User: What surface of the target does this nanobody cover?

Reply: A mostly helical face of a phage tail assembly protein from Sutterellaceae, with a hydrophobic patch bordered by charged side chains and the C-terminal tail. All structures and binding outcomes here are computed predictions, not measurements.

User: These are the sequences, each numbered sequentially rather than by an antibody scheme.

Target: MASYVLKTPITVSGNRIEKVDLREPTFNEICDLGLPGDQTEPDGKLKLLRKYLVVCSGLPEEAVGALGIRDAMALIGKVSDFFTSTD

Starting binder: QVQLQESGGGLVQAGGSLRLTCALSERILGFRELGWFRQPPGKEREFVASLEVFAGFTHYTDSVKGRFTISRDNAENTLYLQMNSLKTEDTAVYYCAARRRRGPRTAEGYDYWGQGTQVTVSS

Backbone model:
């Protein structure tokens, strides 16, 4: 579980969202989605990253799509942290 | 222990191409970012290129943009640097590097290093 405070809060269906909590994706979710780094097309890579944000945050796709670029990139970085090894 | 091993260096004429290979002893997916650095004669090690493992974004120093391409093969556990249109200024010992954490794209920001491979570009 990771938490991130948005630099630019978003509004979805009348609800203001100021903080995003991220859970680890499940193994089935990773299998279904695949890995963004393996995508050869730039558009496919970004769309897959968006899907990971939806899955890990529980927010609807329209909310994830409304994130500012700096917030989206920070959240992608936190999702990336779930994959790195610790010794 | 994490081990990185470069190969593919050598002597090449200006305008030529080389492909460097880095074999990793651990799975690429365990790292946050993989990179290539170089150390020209009498100079400090400098950043060349990197690849963010999960997201797949690549980064290049300005002097190599459009000429060098970083890539990887997860199944072979290998990082590559394709170097085209080589210049004498590209002469250096080239190192592959890896990290599990965020940091600057400088030598200090990477934790695991290969031994280096010499690339010499002659006029």
């Amino acid at each position: 579980m990771a938490s991130y405070v948005l630099k630019t809060p978003i509004t979805v269906s009348g609800n203001r969202i100021e903080k995003v909590d991220l859970r680890e994706p499940t193994f089935n979710e990773i299998c279904d989605l695949g890995l963004p780094g393996d995508q050869t097309e730039p558009d496919g890579k970004l769309k897959l990253l968006r899907k990971y944000l939806v899955v890990c945050s529980g927010l609807p796709e329209e909310a994830v799509g409304a994130l500012g670029i700096r917030d989206a990139m920070a959240l992608i970085g936190k999702v990336s942290d779930f994959f790195t090894s610790t010794d | 222990q994490v081990q990185l091993q470069e190969s593919g260096g050598g002597l090449v004429q200006a305008g030529g191409s080389l492909r460097l290979t880095c074999a990793l002893s651990e799975r690429i997916l365990g790292f946050r970012e993989l990179g290539w650095f170089r150390q020209p004669p009498g100079k400090e090690r400098e950043f060349v290129a990197s690849l963010e493992v999960f997201a797949g974004f690549t980064h290049y120093t300005d002097s190599v943009k459009g000429r060098f391409t970083i890539s990887r093969d997860n199944a072979e556990n290998t990082l590559y640097l394709q170097m085209n249109s080589l210049k004498t200024e590209d002469t250096a010992v080239y190192y592959c590097a890896a990290r599990r954490r965020r940091g600057p794209r400088t030598a200090e920001g990477y934790d695991y290093w290969g031994q280096g491979t010499q690339v010499t570009v002659s006029s």

If the binder acquires L29W and F54L, which way does binding move?

Reply: Sharply downward, the prediction says. In the starting design, L29 in CDR1 rests against the target's L35, while F54 in CDR2 nestles among its P36, L49, Y52, V79, S80 and F83. The mutant finds no reliable binding position, and either replacement could be responsible.

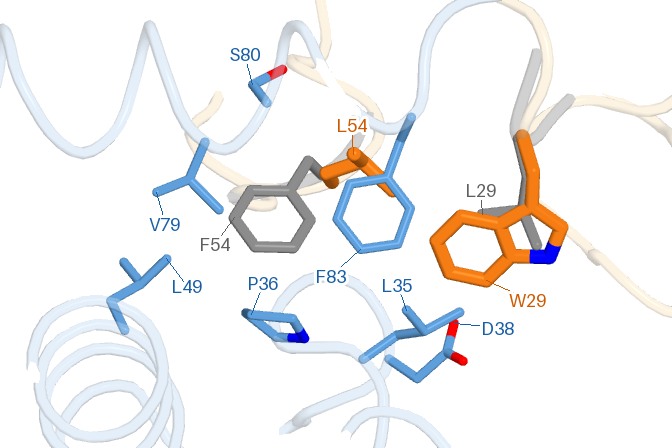
L29W and F54L laid onto the earlier pose near target L35, P36, L49 and F83, with old side chains gray, new ones orange and target residues blue. Throughout, dashed lines are the polar contacts of just the one model drawn; the discussion ignores those that don't recur across predictions.

User: Does the mutant with T58A and Y110F bind more tightly than the best design so far?

Reply: No, it is predicted to bind about as tightly. Neither position 58 in CDR2 nor position 110 in CDR3 keeps steady contact with the target, before or after, which probably explains why their hydroxyl groups are dispensable. The starting design stays.

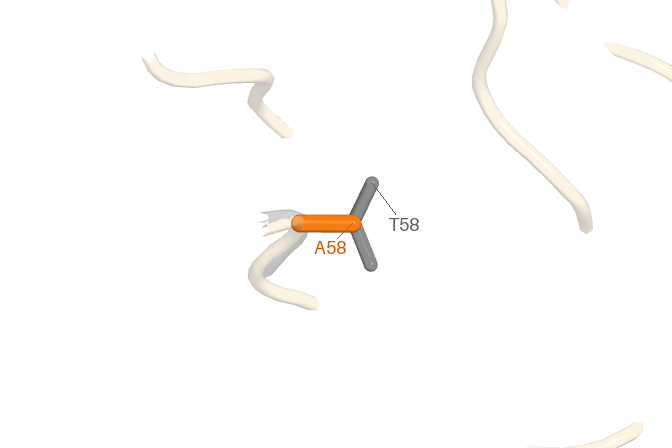
T58A, with no target residue close enough to be drawn.

User: Does Y112V, in CDR3, leave affinity intact?

Reply: Yes, predicted affinity is intact. Y112 only grazes the target's D87, and valine makes no lasting contact. Along the target's tail, the binder's G30 and R100 let go of S85, while R100 gains a backbone hydrogen bond to T84. With no net benefit, the replacement is not kept.

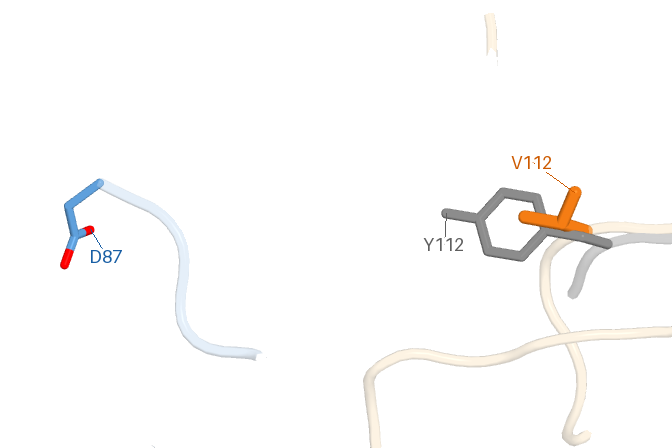
Y112V beside target D87.

User: Does F54L on its own weaken the interaction?

Reply: Yes, the modelled interaction weakens greatly, and no convincing pose remains. Leucine is still hydrophobic, but it probably cannot fill the patch between the target's P36, L49 and F83 as the broad aromatic ring does. This replacement alone would account for the first mutant's result, leaving the effect of L29W unknown.

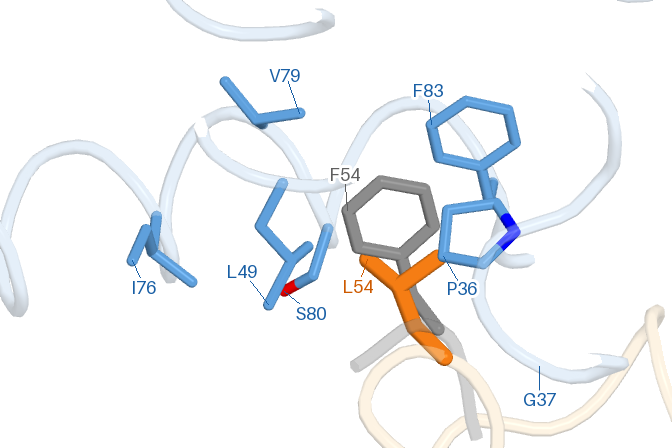
F54L among target P36, L49, V79 and F83.

User: Suppose the best design so far takes on R100L in CDR3. Where does binding go?

Reply: Probably nowhere; the prediction stays flat. R100 leans on the target's S85 and forms a salt bridge with D87, whereas leucine just brushes T84 and S85. That bridge seems to be worth little, perhaps because water competes well for charges at the end of a chain. The starting design remains the reference.

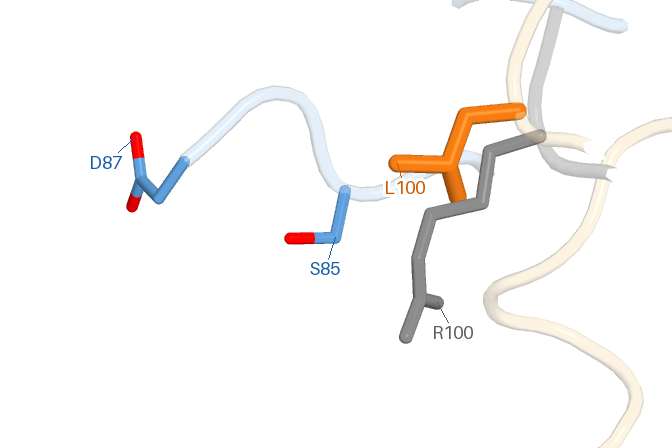
R100L near target S85 and D87.

User: Does a mutant with R100K and R102E, both in CDR3, bind more tightly?

Reply: Yes, it is predicted to, and it becomes the best design so far. K100 gives up the bridge to the target's D87 but hydrogen-bonds to S85. R102 bonds to the target's G77 backbone and pairs with D81, while E102 has no steady partner. The binder's R32 also settles against G77. These contacts do not readily explain a gain, and this mutant cannot divide the credit between its replacements.

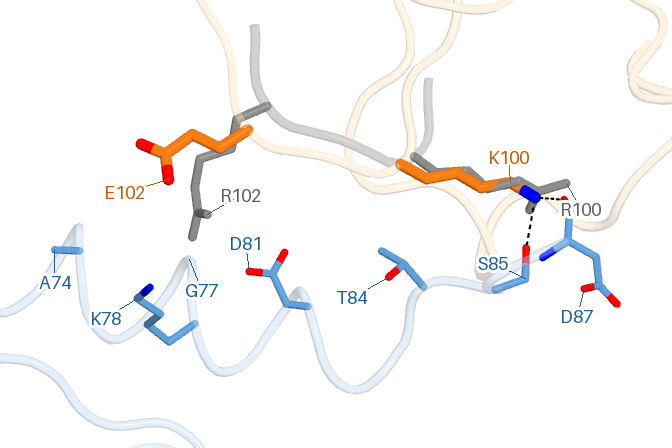
R100K and R102E near target G77, K78, D81, S85 and D87.

User: Does affinity survive adding G56H and K100L?

Reply: No, predicted affinity drops steeply, with no dependable pose. Before the change, the backbone of G56 in CDR2 hydrogen-bonds to the target's K45, and K100 bonds to S85. Leucine at 100 is tolerated in the starting design, so suspicion falls on a bulky histidine beside K45, but the pair does not isolate it.

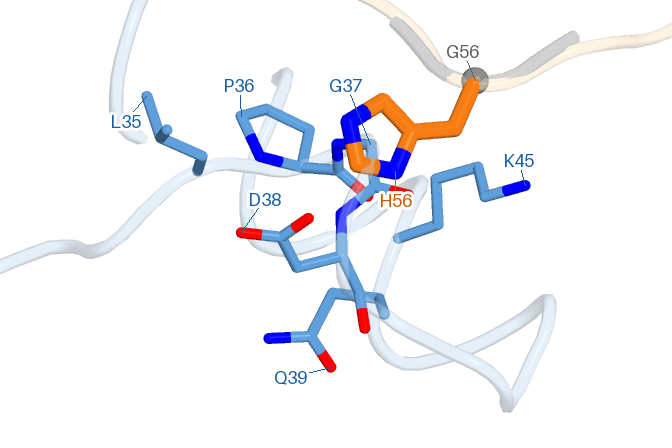
G56H laid onto the earlier pose near target G37, D38 and K45.

User: Does R32Y, in CDR1, weaken the interaction?

Reply: Yes, severely, according to the prediction. R32 lies against the target's G77, hydrogen-bonds to S80 and forms a salt bridge with D81. With tyrosine, the binder has no clear placement. The lost positive charge could be the cause, as could the rigid ring.

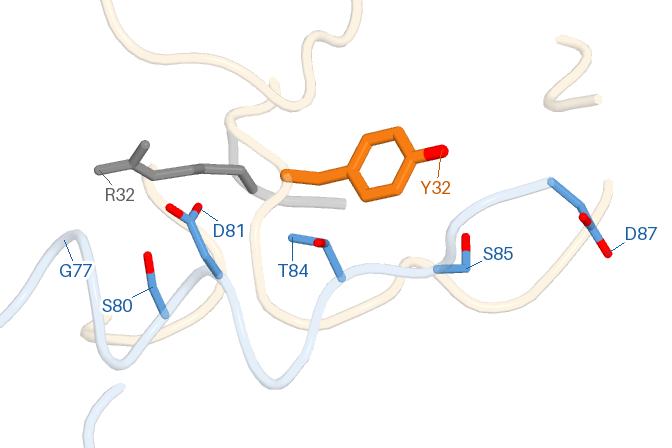
R32Y laid onto the earlier pose near target G77, S80 and D81.

User: With R32S instead, which direction would binding take?

Reply: Far downward, most likely, and again the modelled pose is unresolved. Serine is too small to crowd the site, so bulk cannot explain both results. Tyrosine and serine each lack a positive charge for the target's D81, which suggests that this pairing matters. R32 stays.

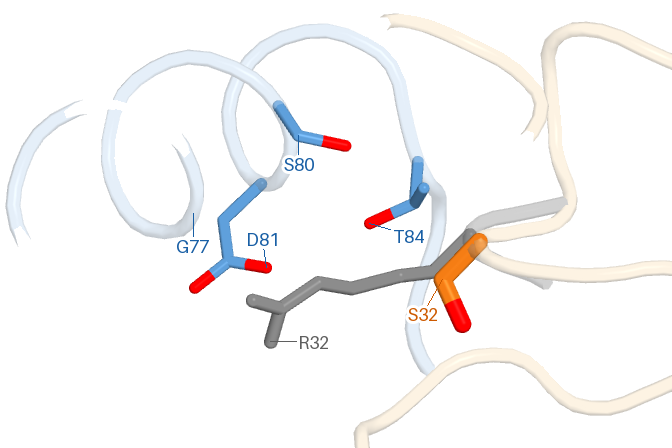
R32S near target G77, S80 and D81.

User: Does the F57Y mutant, changed in CDR2, hold the target more tightly?

Reply: No, less tightly in the prediction. F57 sits against the target's K45, L46, L49 and M73, and the mutant's position is too uncertain to assign contacts. Tyrosine adds only a hydroxyl, which may be costly to bury among mostly nonpolar side chains.

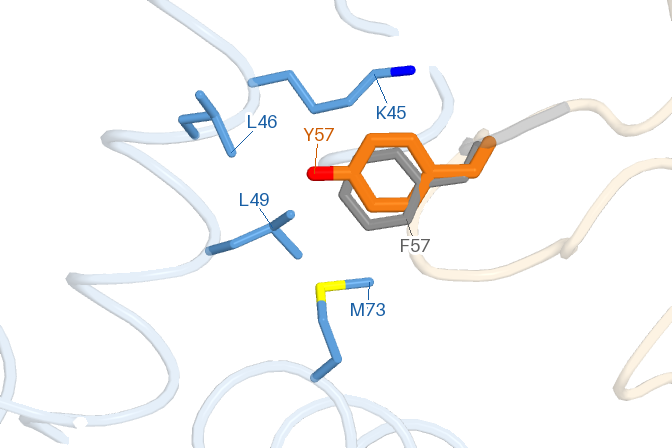
F57Y among target K45, L46, L49 and M73.

User: Does A55P leave affinity intact?

Reply: No, computed affinity falls a long way. A55 touches the target's L49 from between the binder's F54 and F57, and with proline no trustworthy pose emerges. Proline restricts the backbone and removes its amide hydrogen, so it may distort the CDR2 turn that presents both rings.

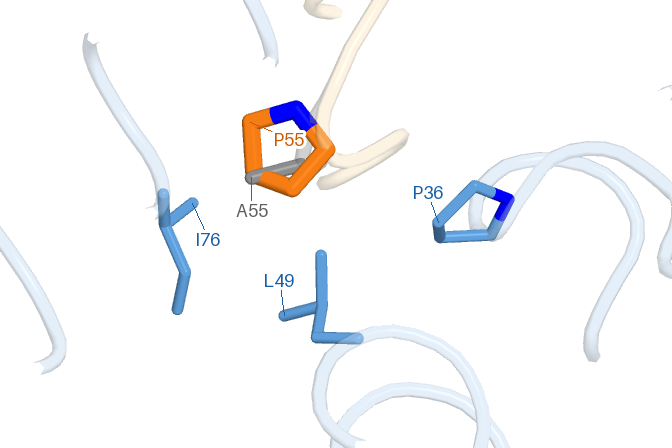
A55P near target P36, L49 and I76.

User: Do R32S and Y112P together weaken the interaction?

Reply: Yes, the predicted interaction is far weaker and has no settled geometry. The mutant gives up R32's bonds to the target's S80 and D81, along with Y112's faint touch on D87. R32S does comparable damage alone, so this says little about proline at 112 except that it offers no rescue.

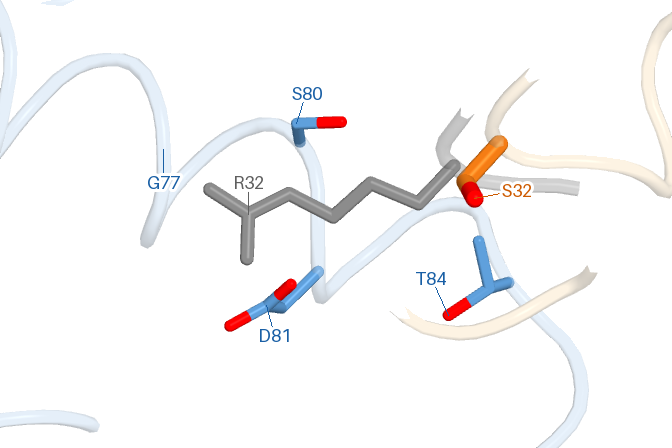
R32S near target S80, D81 and T84.

User: If the best design so far acquires G56D, which way does binding move?

Reply: Upward, the prediction says, and this mutant takes over. Glycine offers the target's K45 only a backbone hydrogen bond. Aspartate forms a salt bridge with that lysine and fits against both it and G37. The binder's F54 and framework R72 lose their hydrogen bonds to the G37 backbone, but the new charge pair appears to outweigh that cost.

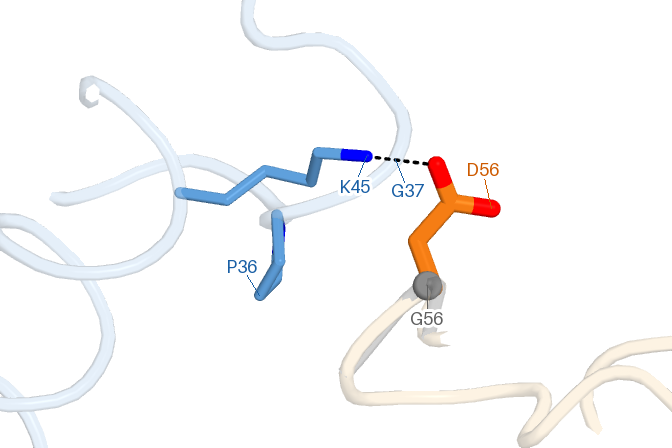
G56D beside target P36, G37 and K45.

User: Does the R32K mutant bind more tightly than that?

Reply: Yes, more tightly by prediction, so K32 is carried forward. Lysine preserves the hydrogen bond to the target's S80 and the salt bridge with D81. Where arginine rests against G77 and T84, lysine hydrogen-bonds to the G77 backbone. Unlike tyrosine and serine it retains the charge, and its compact tip may fit these partners better than arginine's wide, flat one.

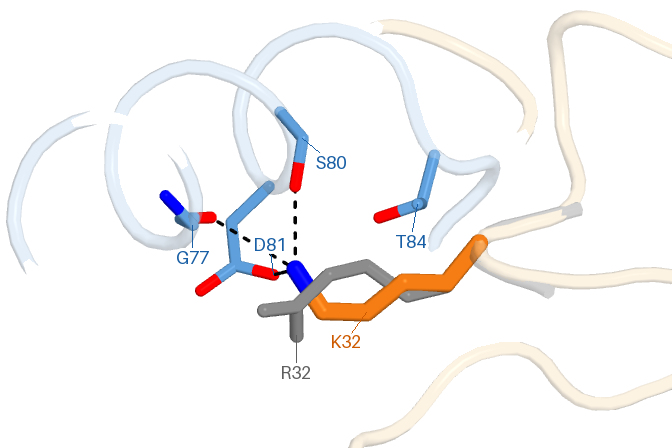
R32K near target G77, S80, D81 and T84.

User: With D56 and K32 in place, does F57Y leave affinity intact?

Reply: No, predicted affinity drops. This time there is a pose to inspect: phenylalanine reaches the target's L46, L49 and M73, while tyrosine keeps only L49. That fits the idea that the hydroxyl stops the ring from seating on this greasy surface. F57 stays.

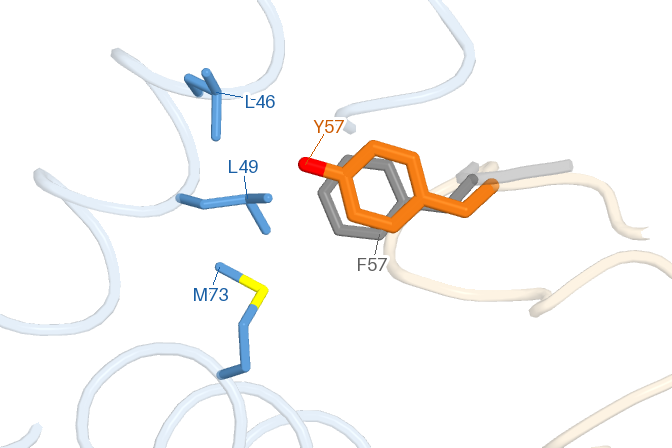
F57Y near target L46, L49 and M73.

User: Do L29F and G30R, both in CDR1, weaken the interaction?

Reply: Yes, the modelled interaction weakens. F29 meets the target's L35 just as leucine does. R30 gains a salt bridge with D87 but loses glycine's backbone-to-backbone hydrogen bond with S85, and the binder's K100 loses its bond to S85 too. The exchange at the tail looks unfavorable, though neither replacement can be blamed separately.

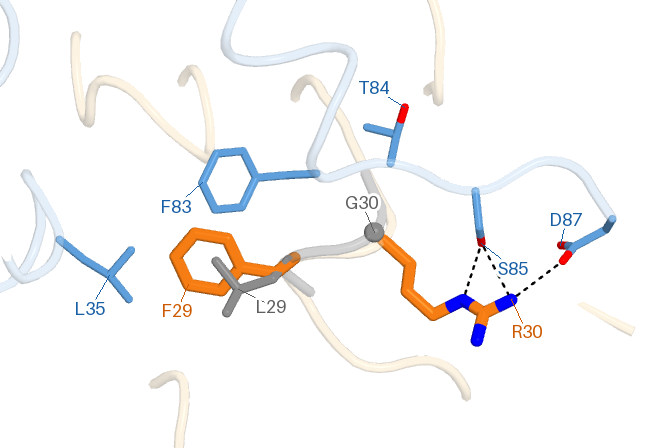
L29F and G30R near target L35, F83, S85 and D87.

User: Where does binding go if E102R restores the original arginine?

Reply: Downward, in the prediction, so E102 stays. Glutamate only skims the target's G77. Arginine regains the hydrogen bond to the G77 backbone and the salt bridge with D81, but it also comes close to the positive K78. That repulsion may outweigh the added bonds, especially with the binder's K32 already pairing with D81. It also suggests that R102E contributes to the earlier gain alongside R100K.

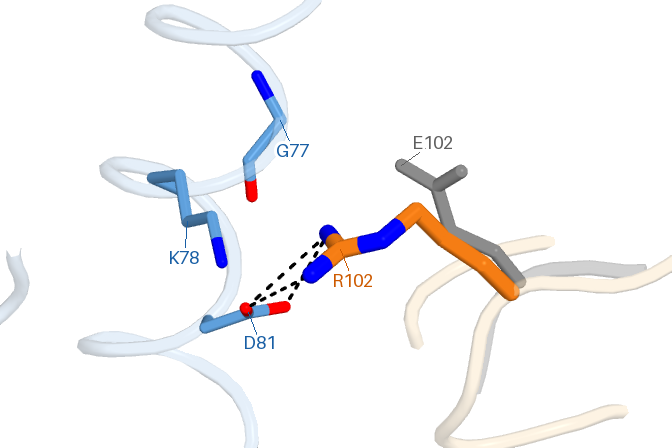
E102R near target G77, K78 and D81.

User: Does the D56G mutant bind more tightly than the best design so far?

Reply: No, it is expected to bind less tightly. Glycine keeps the backbone hydrogen bond to the target's K45 but loses the salt bridge and the snug fit against G37 and K45. The binder's F54 and R72 recover their bonds to G37, and F54 reaches I76, yet these apparently do not compensate. The reversal supports the value of an acid here.

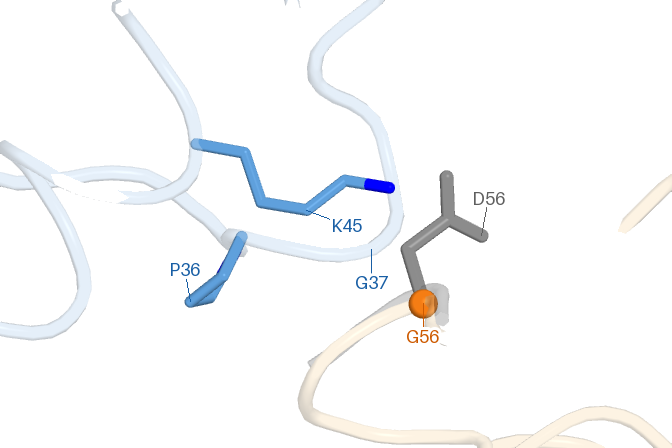
D56G beside target P36, G37 and K45.

User: Do F57N and E102L leave affinity intact?

Reply: No, computed affinity falls heavily, and the binder has no credible pose. F57N swaps the ring covering the target's L46, L49 and M73 for a small polar amide, while E102L removes a charge that lies lightly against G77. Losing the ring is the likelier cause, given how tyrosine fares at 57, but the two effects are not separated.

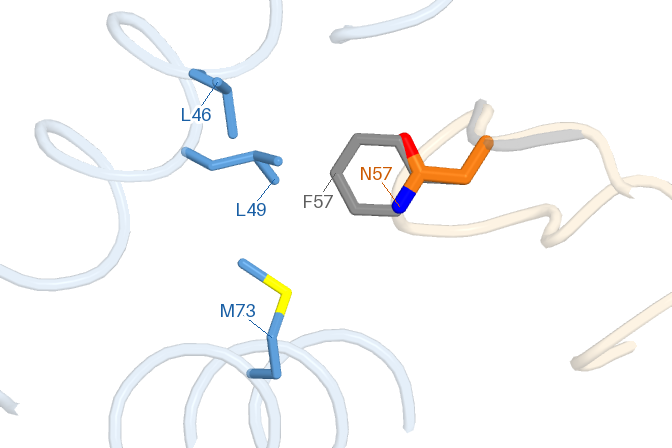
F57N laid onto the earlier pose near target L46, L49 and M73.

User: Which design is best overall?

Reply: The one carrying R32K, G56D, R100K and R102E. It is predicted to bind far better than the starting design, with moderate confidence in the modelled interface.

Its sequence is: QVQLQESGGGLVQAGGSLRLTCALSERILGFKELGWFRQPPGKEREFVASLEVFADFTHYTDSVKGRFTISRDNAENTLYLQMNSLKTEDTAVYYCAARKREGPRTAEGYDYWGQGTQVTVSS

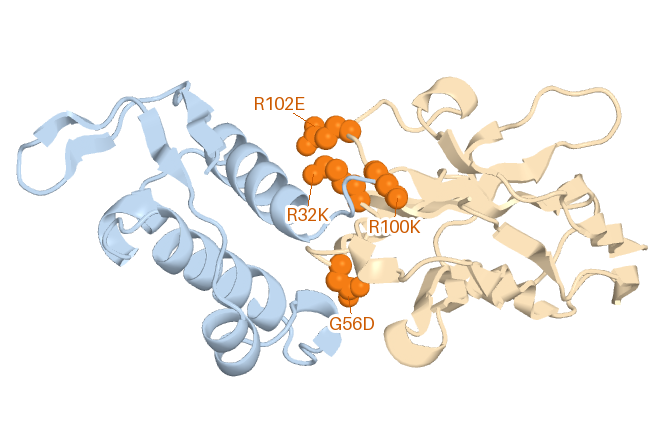
The final complex, with the target pale blue, the binder pale orange and the side chains that differ from the start as orange spheres.

User: What does this target want from a binder?

Reply: The predictions favor a hydrophobic CDR2 core with matched charges around it. The binder's F54 fills the patch around the target's P36, L49 and F83, F57 covers L46, L49 and M73, and a small A55 sits between them. Position 32 needs a positive side chain for the target's D81, preferably lysine, and position 56 does best with aspartate facing K45. At the edge, the preferred design keeps the binder's L29 against L35 and lets G30 and K100 hydrogen-bond to S85.

The predictions argue against leucine at binder position 54, proline at 55, a polar group on the ring at 57, an uncharged residue at 32, and arginine at 102 near the target's K78. Salt bridges to the target's D87 seem to offer little, and the conservative replacements at binder positions 58 and 110, like valine at 112, leave predicted binding essentially unchanged.